Mutating a minibinder against a rhodanese-related sulfurtransferase

The surface covered by this binder comprised a cysteine-bearing loop, the helix following it, and neighbouring patches of hydrophobic and charged side chains. It belonged to a rhodanese-related sulfurtransferase from Rhodospirillales, which the 89-residue minibinder faced mainly with its fourth and fifth helices. Every structure and effect on binding described here was computed, not measured.

Target sequence: MFGWFTNPAAEATLAAHVKLTAPRTIMQWIEDDSVVIVDVREENEWASAHIPGATLMPLSRFNPAAVPVDSSKRLVFHCQSGMRCGMAAAKMVEAGFDGEINRMEGGLMGWRMQGGKIATS

Starting binder: QKEPKSPEEARELIAEIAKEASPELAEFLAELSADDKLLARLNPGLGAILRSVQEDDKAAAQEGKKNPALYRRELQIQFKKFEDRLKNQ

The two are predicted to dock like this:
């Protein structure tokens, strides 16, 4: 695997706010009505398969201020395989968000492999 | 989309994906393509995983131009998880 150095201060800030969270944990949060899930993929990807109840906010035009934050609930970002959601989480932290952000491990791919519910448009 | 049935088919899929891959993904794919032991396993779902990573890479690469170090960090995290999954099967 490739090793790259990033800005240590920025990396520490991201690590303090951003957690990598298993799909099964997020499924439990959905059952408890204790989560806001944001899908950062594009419209065509969402239409073909998405998590029921997730809010679509494509990374390509992502606005941190528009994220439907609910301080009483967990905030989850997900994408297809887990990459784009990390970039969205970084945009939130750079914009001054001071809460916990959960990235779904493995994205929609991981969610489906764990038997997660899927809706289509 | 069919899963590769041999290491040769896996390398062909990897080469196809590499044509439009970001430099970071292309580097990972080159290392994967050279790993004869890992490819010989033909882990279930390898094709699906590679195509999912391809979709994320296409979308993320444009945003990565704004912060190359962060983009590389995110790729590192995903490739390590991918490698761990393949090695533990």
């Amino acid at each position: 695997m490739f090793g790259w150095f990033t800005n240590p201060a920025a990396e520490a800030t991201l690590a303090a706010h951003v957690k990598l969270t298993a799909p099964r944990t997020i499924m439990q949060w959905i059952e408890d009505d204790s989560v806001v899930i944001v899908d950062v993929r594009e419209e065509n990807e969402w239409a073909s398969a998405h998590i029921p109840g997730a809010t679509l906010m494509p990374l390509s035009r992502f606005n941190p201020a528009a994220v439907p934050v609910d301080s009483s609930k967990r905030l989850v970002f997900h994408c297809q395989s887990g990459m784009r959601c990390g970039m969205a989480a970084a945009k939130m932290v750079e914009a001054g968000f001071d809460g916990e952000i959960n990235r779904m491990e493995g994205g929609l791919m991981g969610w489906r492999m764990q038997g997660g519910k899927i809706a289509t448009s | 989309q069919k899963e590769p049935k041999s290491p040769e088919e896996a390398r062909e899929l990897i080469a196809e994906i590499a044509k439009e891959a970001s430099p970071e993904l292309a580097e990972f794919l080159a290392e994967l393509s050279a790993d004869d032991k890992l490819l010989a396993r033909l882990n279930p779902g390898l094709g699906a995983i590679l195509r999912s990573v391809q979709e994320d890479d296409k979308a993320a690469a444009q945003e990565g131009k704004k912060n190359p170090a962060l983009y590389r960090r995110e790729l590192q995290i995903q490739f390590k998880k991918f490698e761990d999954r393949l090695k533990n099967q």

Each mutant was built on the best design up to that point, called the parent sequence. Mutations were always in the binder.

The first mutant combined Ala59 to Trp with Ala60 to Phe. Ala59 had rested against target Arg84, while Ala60 grazed target Arg84 and Met87. With these mutations, predicted recognition deteriorated sharply. No reliable binding pose emerged, suggesting too little room for both aromatic side chains.

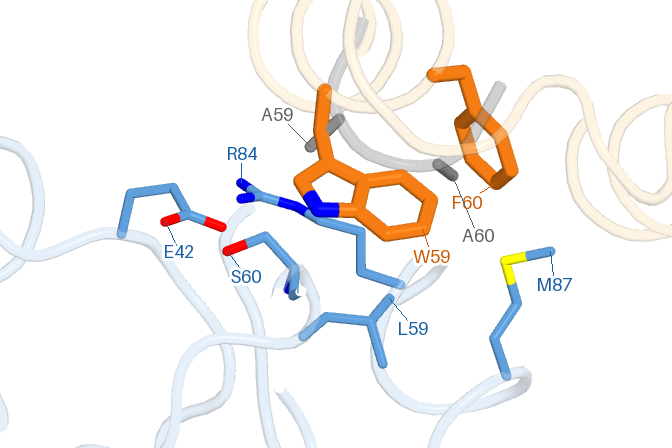
Ala59 to Trp and Ala60 to Phe near target Arg84 and Met87, with old side chains gray, new ones orange and target residues blue. Each close-up shows one of several predicted models, with close polar atoms joined by dashes; some don't hold up in repeat predictions, and the text doesn't count them.

Lys81 to Ala replaced a residue that formed a salt bridge with target Glu105. In the modelling, it performed like the parent sequence and was not kept. Alanine made no stable contact, so the bridge seemed dispensable.

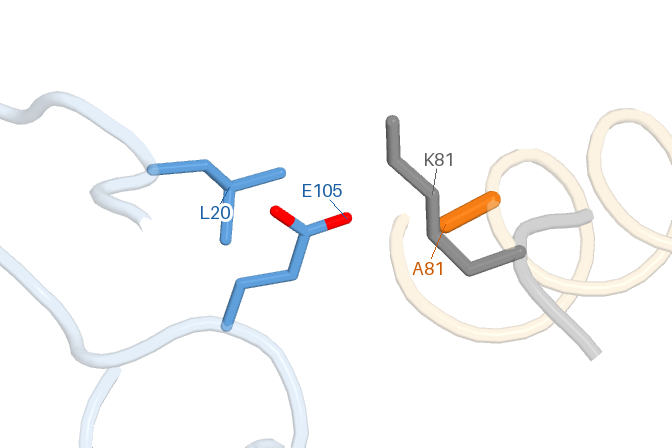
Lys81 to Ala beside target Leu20 and Glu105.

Ser52 to Thr came with Ala60 to Trp. Ser52 had hydrogen-bonded to target Gln80 and touched target Met109, while Ala60 made only glancing contact. This mutant was predicted to bind far less avidly than the parent sequence. It could not be placed with confidence; crowding at position 60 was again plausible, though not isolated.

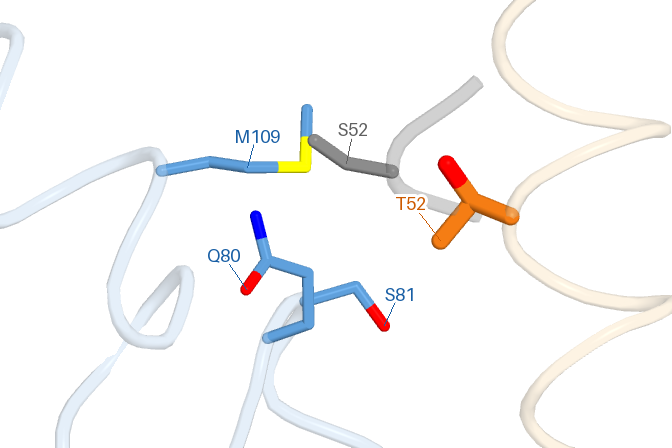
Ser52 to Thr near target Gln80, Ser81 and Met109.

Ser52 to Ala removed the hydroxyl that bonded to target Gln80. Recognition was expected to continue essentially unaltered, and serine stayed. Alanine lay against target Gln80, Ser81 and Met109, perhaps making up in fit for the missing bond.

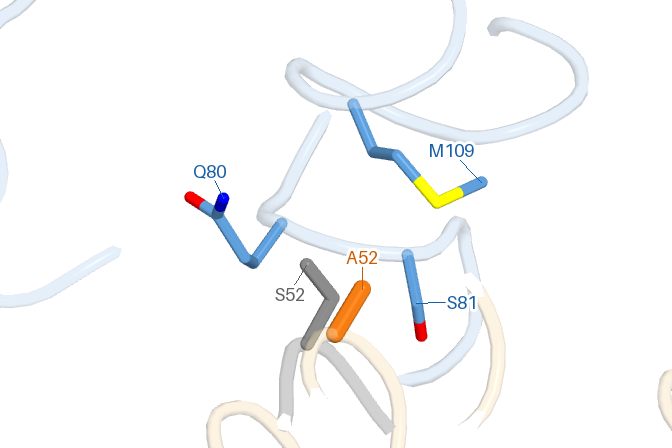
Ser52 to Ala near target Gln80, Ser81 and Met109.

Asp56 to Pro was paired with Leu70 to Tyr. Asp56 had hydrogen-bonded to the target backbone from Gln80 through Met83 and to the Ser81 side chain, and formed a salt bridge with target Arg84. Leu70 had touched target Ala90. The modelled binder greatly underperformed the parent sequence and had no dependable pose. Proline cannot make aspartate's bonds and disrupts helices, making it the likelier culprit, though tyrosine may have contributed.

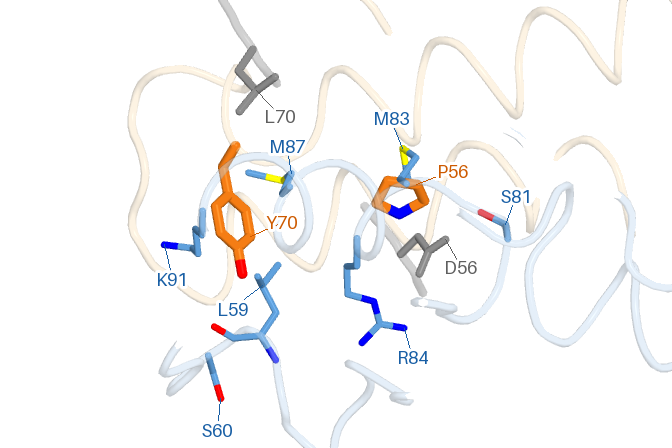
Asp56 to Pro and Leu70 to Tyr, overlaid on the earlier pose, with target Ser81, Arg84 and Met87.

Val53 to His altered a residue that only brushed target Ser81. The mutant was predicted to bind more avidly than the parent sequence and was carried forward. Histidine pressed against that serine and hydrogen-bonded to it, probably suiting the polar loop better, while binder Glu74 gained contact with target Met87.

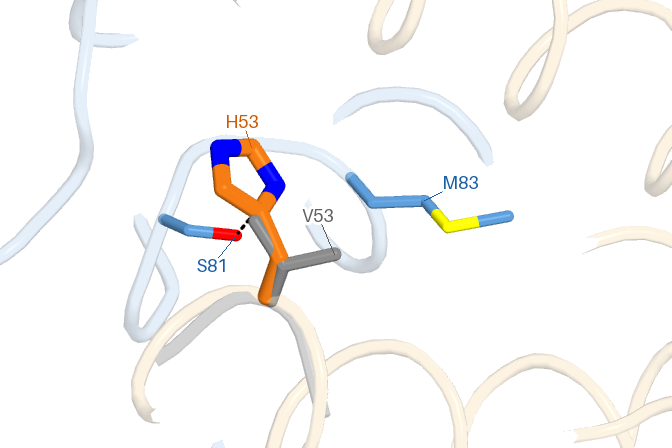
Val53 to His beside target Ser81 and Met83.

Gln78 to Ala shortened a side chain that touched target Gly82 and Met83 and hydrogen-bonded to the glycine's backbone. Once it was made, computed recognition deteriorated greatly. No convincing pose remained, suggesting that this parent sequence relied on the glutamine.

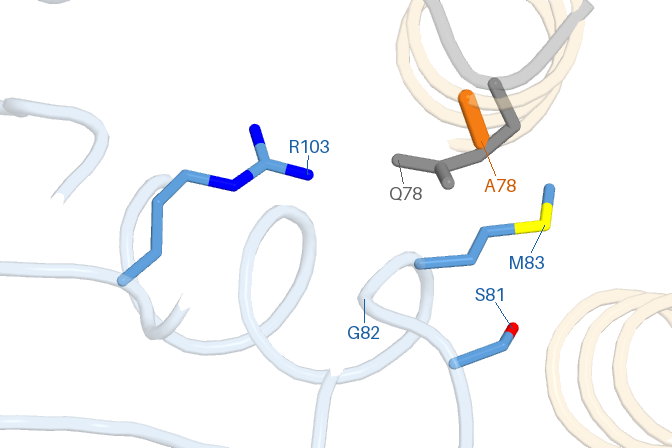
Gln78 to Ala, overlaid on the earlier pose, with target Gly82 and Met83.

Ile49 to Met accompanied Glu63 to Ile. Ile49 had touched target Met109, while Glu63 lay against target Leu59 and Met87 and formed a salt bridge with target Lys91. The binder underperformed the parent sequence in the prediction. Met49 additionally reached target Met113 and Ile63 reached target Ser60, but the salt bridge vanished, a loss that may have outweighed those gains.

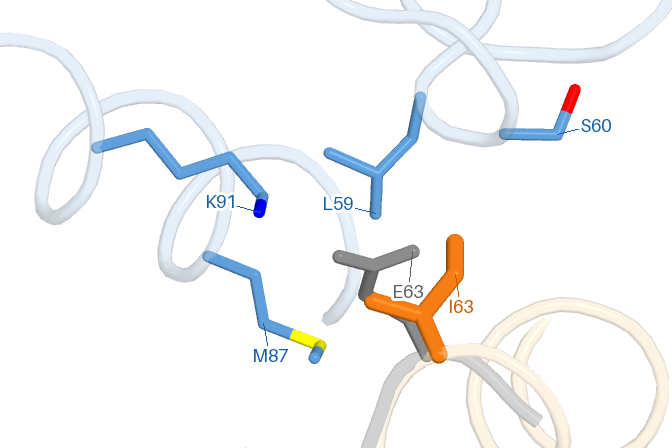
Glu63 to Ile among target Leu59, Ser60, Met87 and Lys91.

Ile77 to Gln was combined with Gln78 to Tyr. Ile77 had skimmed target Arg103, and Gln78 bonded to target Gly82. Predicted binding was far weaker than for the parent sequence, with no trustworthy pose. Tyrosine may have been too bulky beside the loop, although neither mutation was tested alone.

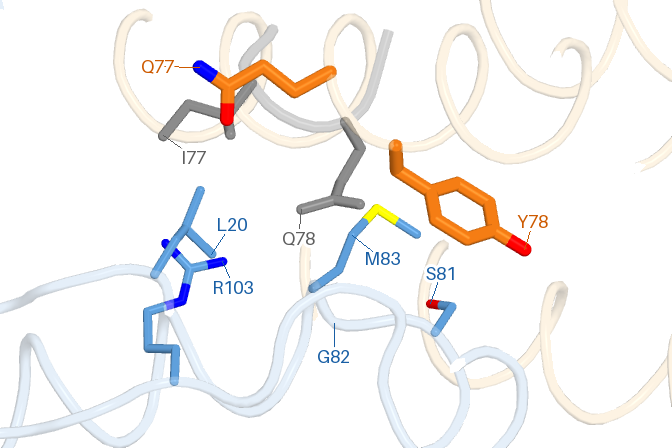
Gln78 to Tyr and Ile77 to Gln near target Leu20, Gly82 and Arg103.

Gly64 to Phe added a ring where glycine scarcely met target Met87. With this mutation, modelled recognition fell steeply. The ring settled against that methionine, but the binder shifted and its Asp56 lost contact with target Cys79 and Gln80. The bulk apparently levered the aspartate partly off the loop.

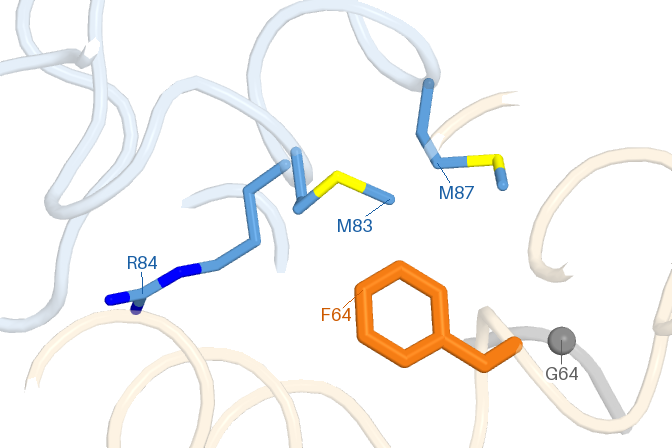
Gly64 to Phe near target Met83, Arg84 and Met87.

Glu55 to Ile came with Lys81 to Ala. Glu55 had sat near the like-charged target Glu45, and Lys81 now touched target Leu20. The modelled binder outperformed the parent sequence, and both mutations were kept. Ile55 leaned on target Gln80, Ala81 had no lasting contact, and binder His53 lost its hydrogen bond. Since Lys81 to Ala had earlier been neutral, replacing repulsion with packing at position 55 was the likelier source of the gain.

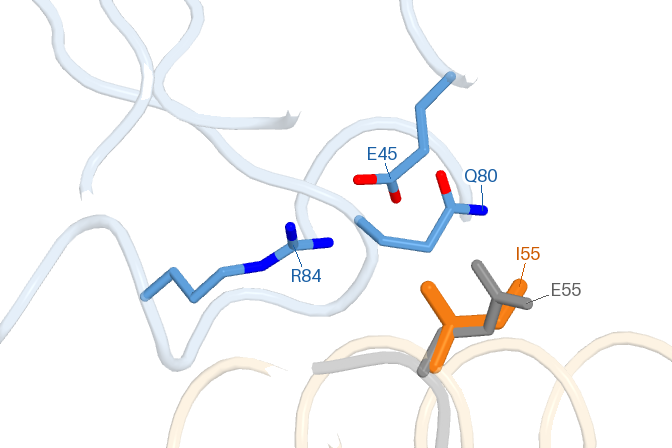
Glu55 to Ile near target Glu45, Gln80 and Arg84.

Pro4 to Phe was paired with Ser52 to Ala. Pro4 lay in a loop without persistent target contact, while Ser52 still bonded to target Gln80. This mutant was expected to bind much less avidly than the parent sequence. Phe4 found no steady partner, Ala52 packed as it had before, and binder His53 regained its hydrogen bond, so the contacts did not explain the drop.

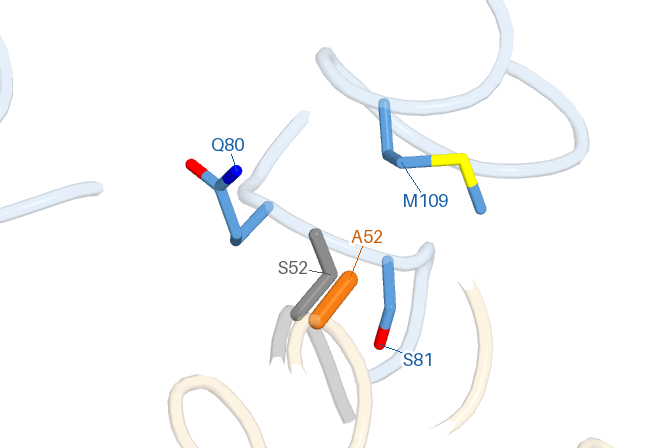
Ser52 to Ala with target Gln80, Ser81 and Met109.

Asp56 to Leu exchanged the carboxylate bonded to the target's loop and Arg84 for a similarly sized hydrocarbon. After this change, predicted recognition deteriorated severely. No reliable pose was found, probably because leucine could supply neither the hydrogen bonds nor the charge.

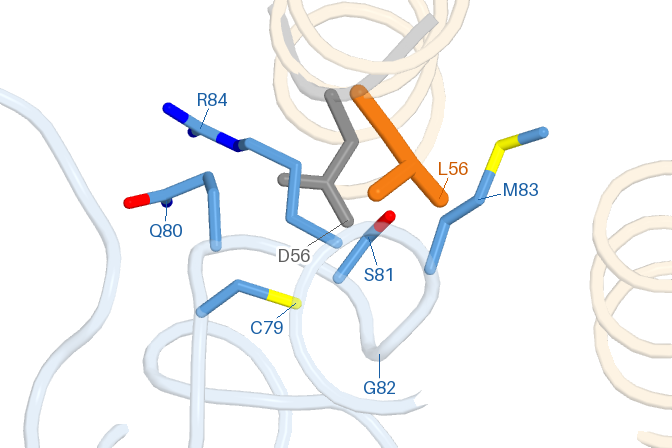
Asp56 to Leu, overlaid on the earlier pose, with target Cys79 through Arg84.

Asp56 to Ile put a beta-branched side chain in place of the same loop-binding carboxylate. In the computation, it fell far short of the parent sequence. It too lacked a credible pose, reinforcing the inference that this site needed polar bonds.

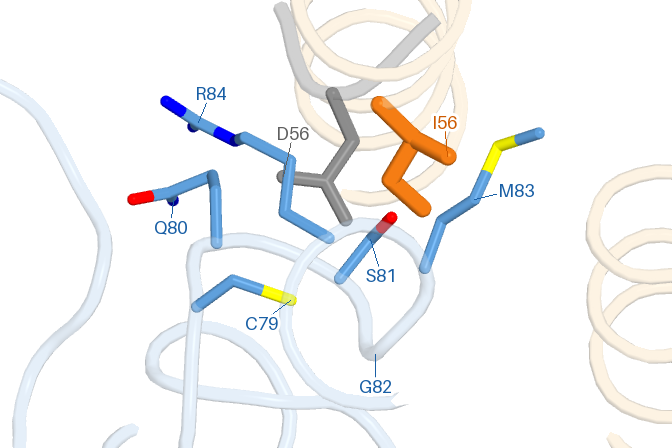
Asp56 to Ile, overlaid on the earlier pose, with target Cys79 through Arg84.

Gln78 to Ala was tried again, with the glutamine still contacting target Gly82 and Met83. The mutant was predicted to bind far more avidly than the parent sequence and replaced it. Alanine nestled against both residues. Binder His53 recovered its hydrogen bond, and binder Ala48 and Tyr71 gained contacts with target Met109 and Met87, respectively, although binder Ile49 and Glu63 lost some packing. Only Ile55 and Ala81 distinguished this mutant from the earlier attempt, so they may have let the helices settle around a smaller residue. A mutation's effect could thus reverse with its background.

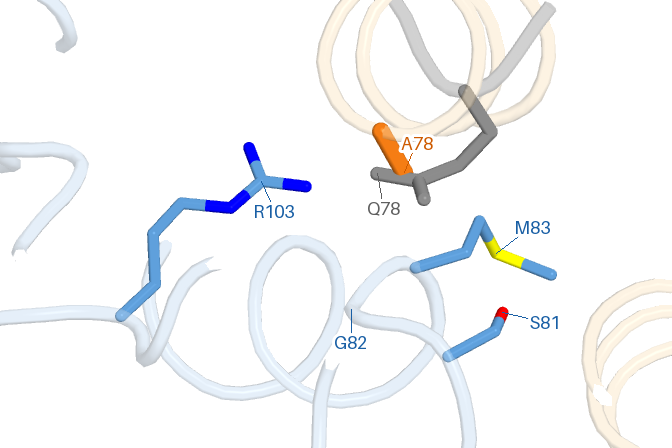
Gln78 to Ala near target Gly82, Met83 and Arg103.

Leu75 to Tyr enlarged a residue resting on target Met83. With tyrosine in place, predicted recognition declined. The ring kept that contact, but binder Ala78 parted from target Gly82, hinting that the fifth helix had been nudged outward.

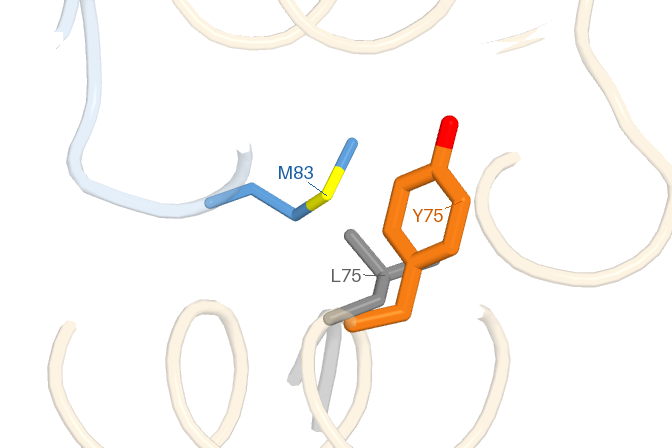
Leu75 to Tyr beside target Met83.

Arg73 to Gly removed a side chain that touched target Leu14 and formed a salt bridge with target Glu11, while lying near the like-charged target Arg103. The modelled binder greatly underperformed the parent sequence. Glycine held no stable contact, and the lost interactions, perhaps with a loosened helix, probably outweighed any relief from repulsion.

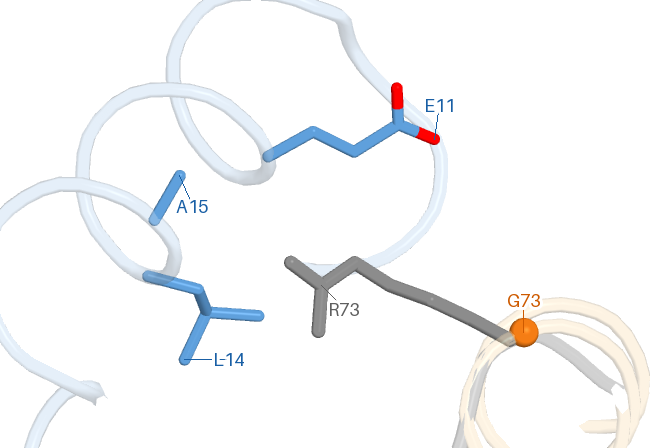
Arg73 to Gly near target Glu11, Leu14 and Ala15.

Leu70 to Trp altered a residue lodged among target Trp4, Met87 and Ala90. This mutant was expected to bind far less avidly than the parent sequence. Tryptophan met target Phe5 and Met87 instead, while binder Glu63 and Arg73 lost packing against target Leu59 and Glu11, respectively. The large ring seemingly disturbed the surrounding fit.

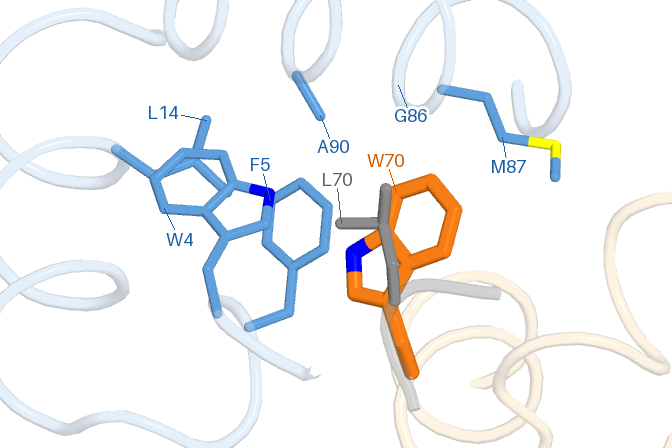
Leu70 to Trp among target Trp4, Phe5, Met87 and Ala90.

The best design overall carried Val53 to His, Glu55 to Ile, Gln78 to Ala and Lys81 to Ala. Its interface was modelled with confidence, and its predicted binding was far better than that of the starting binder.

Final binder: QKEPKSPEEARELIAEIAKEASPELAEFLAELSADDKLLARLNPGLGAILRSHQIDDKAAAQEGKKNPALYRRELQIAFKAFEDRLKNQ

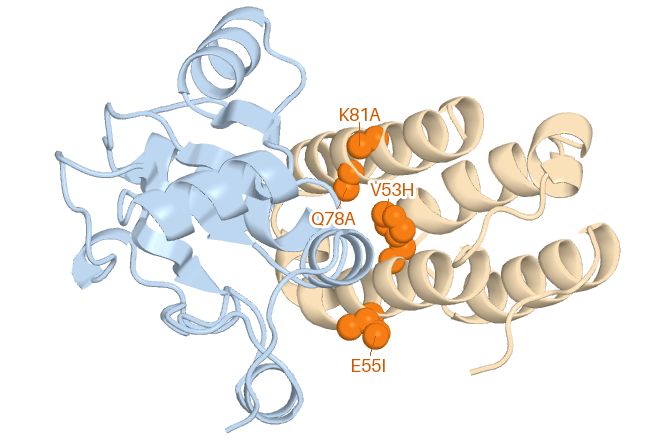
The final complex, with the target pale blue, the binder pale orange and side chains differing from the start as orange spheres.

For this target, the predictions favored above all an aspartate at binder position 56, bonded to the target backbone from Gln80 to Met83 and paired with target Arg84. Around it, they favored histidine at 53 against target Ser81 and, less certainly, a hydrophobic residue at 55 rather than an acid near target Glu45. Farther out, they supported arginine at 73 for target Glu11, probably glutamate at 63 for target Lys91, and leucines at 70 and 75 over the aromatics tried. Alanine at 78 was favored only once Ile55 and Ala81 were present. The changes to avoid, by these predictions, were stripping the charged side chains from 56 or 73 and adding large rings at 64 or around 59 and 60, where small residues appeared to let the helix lie close to the target.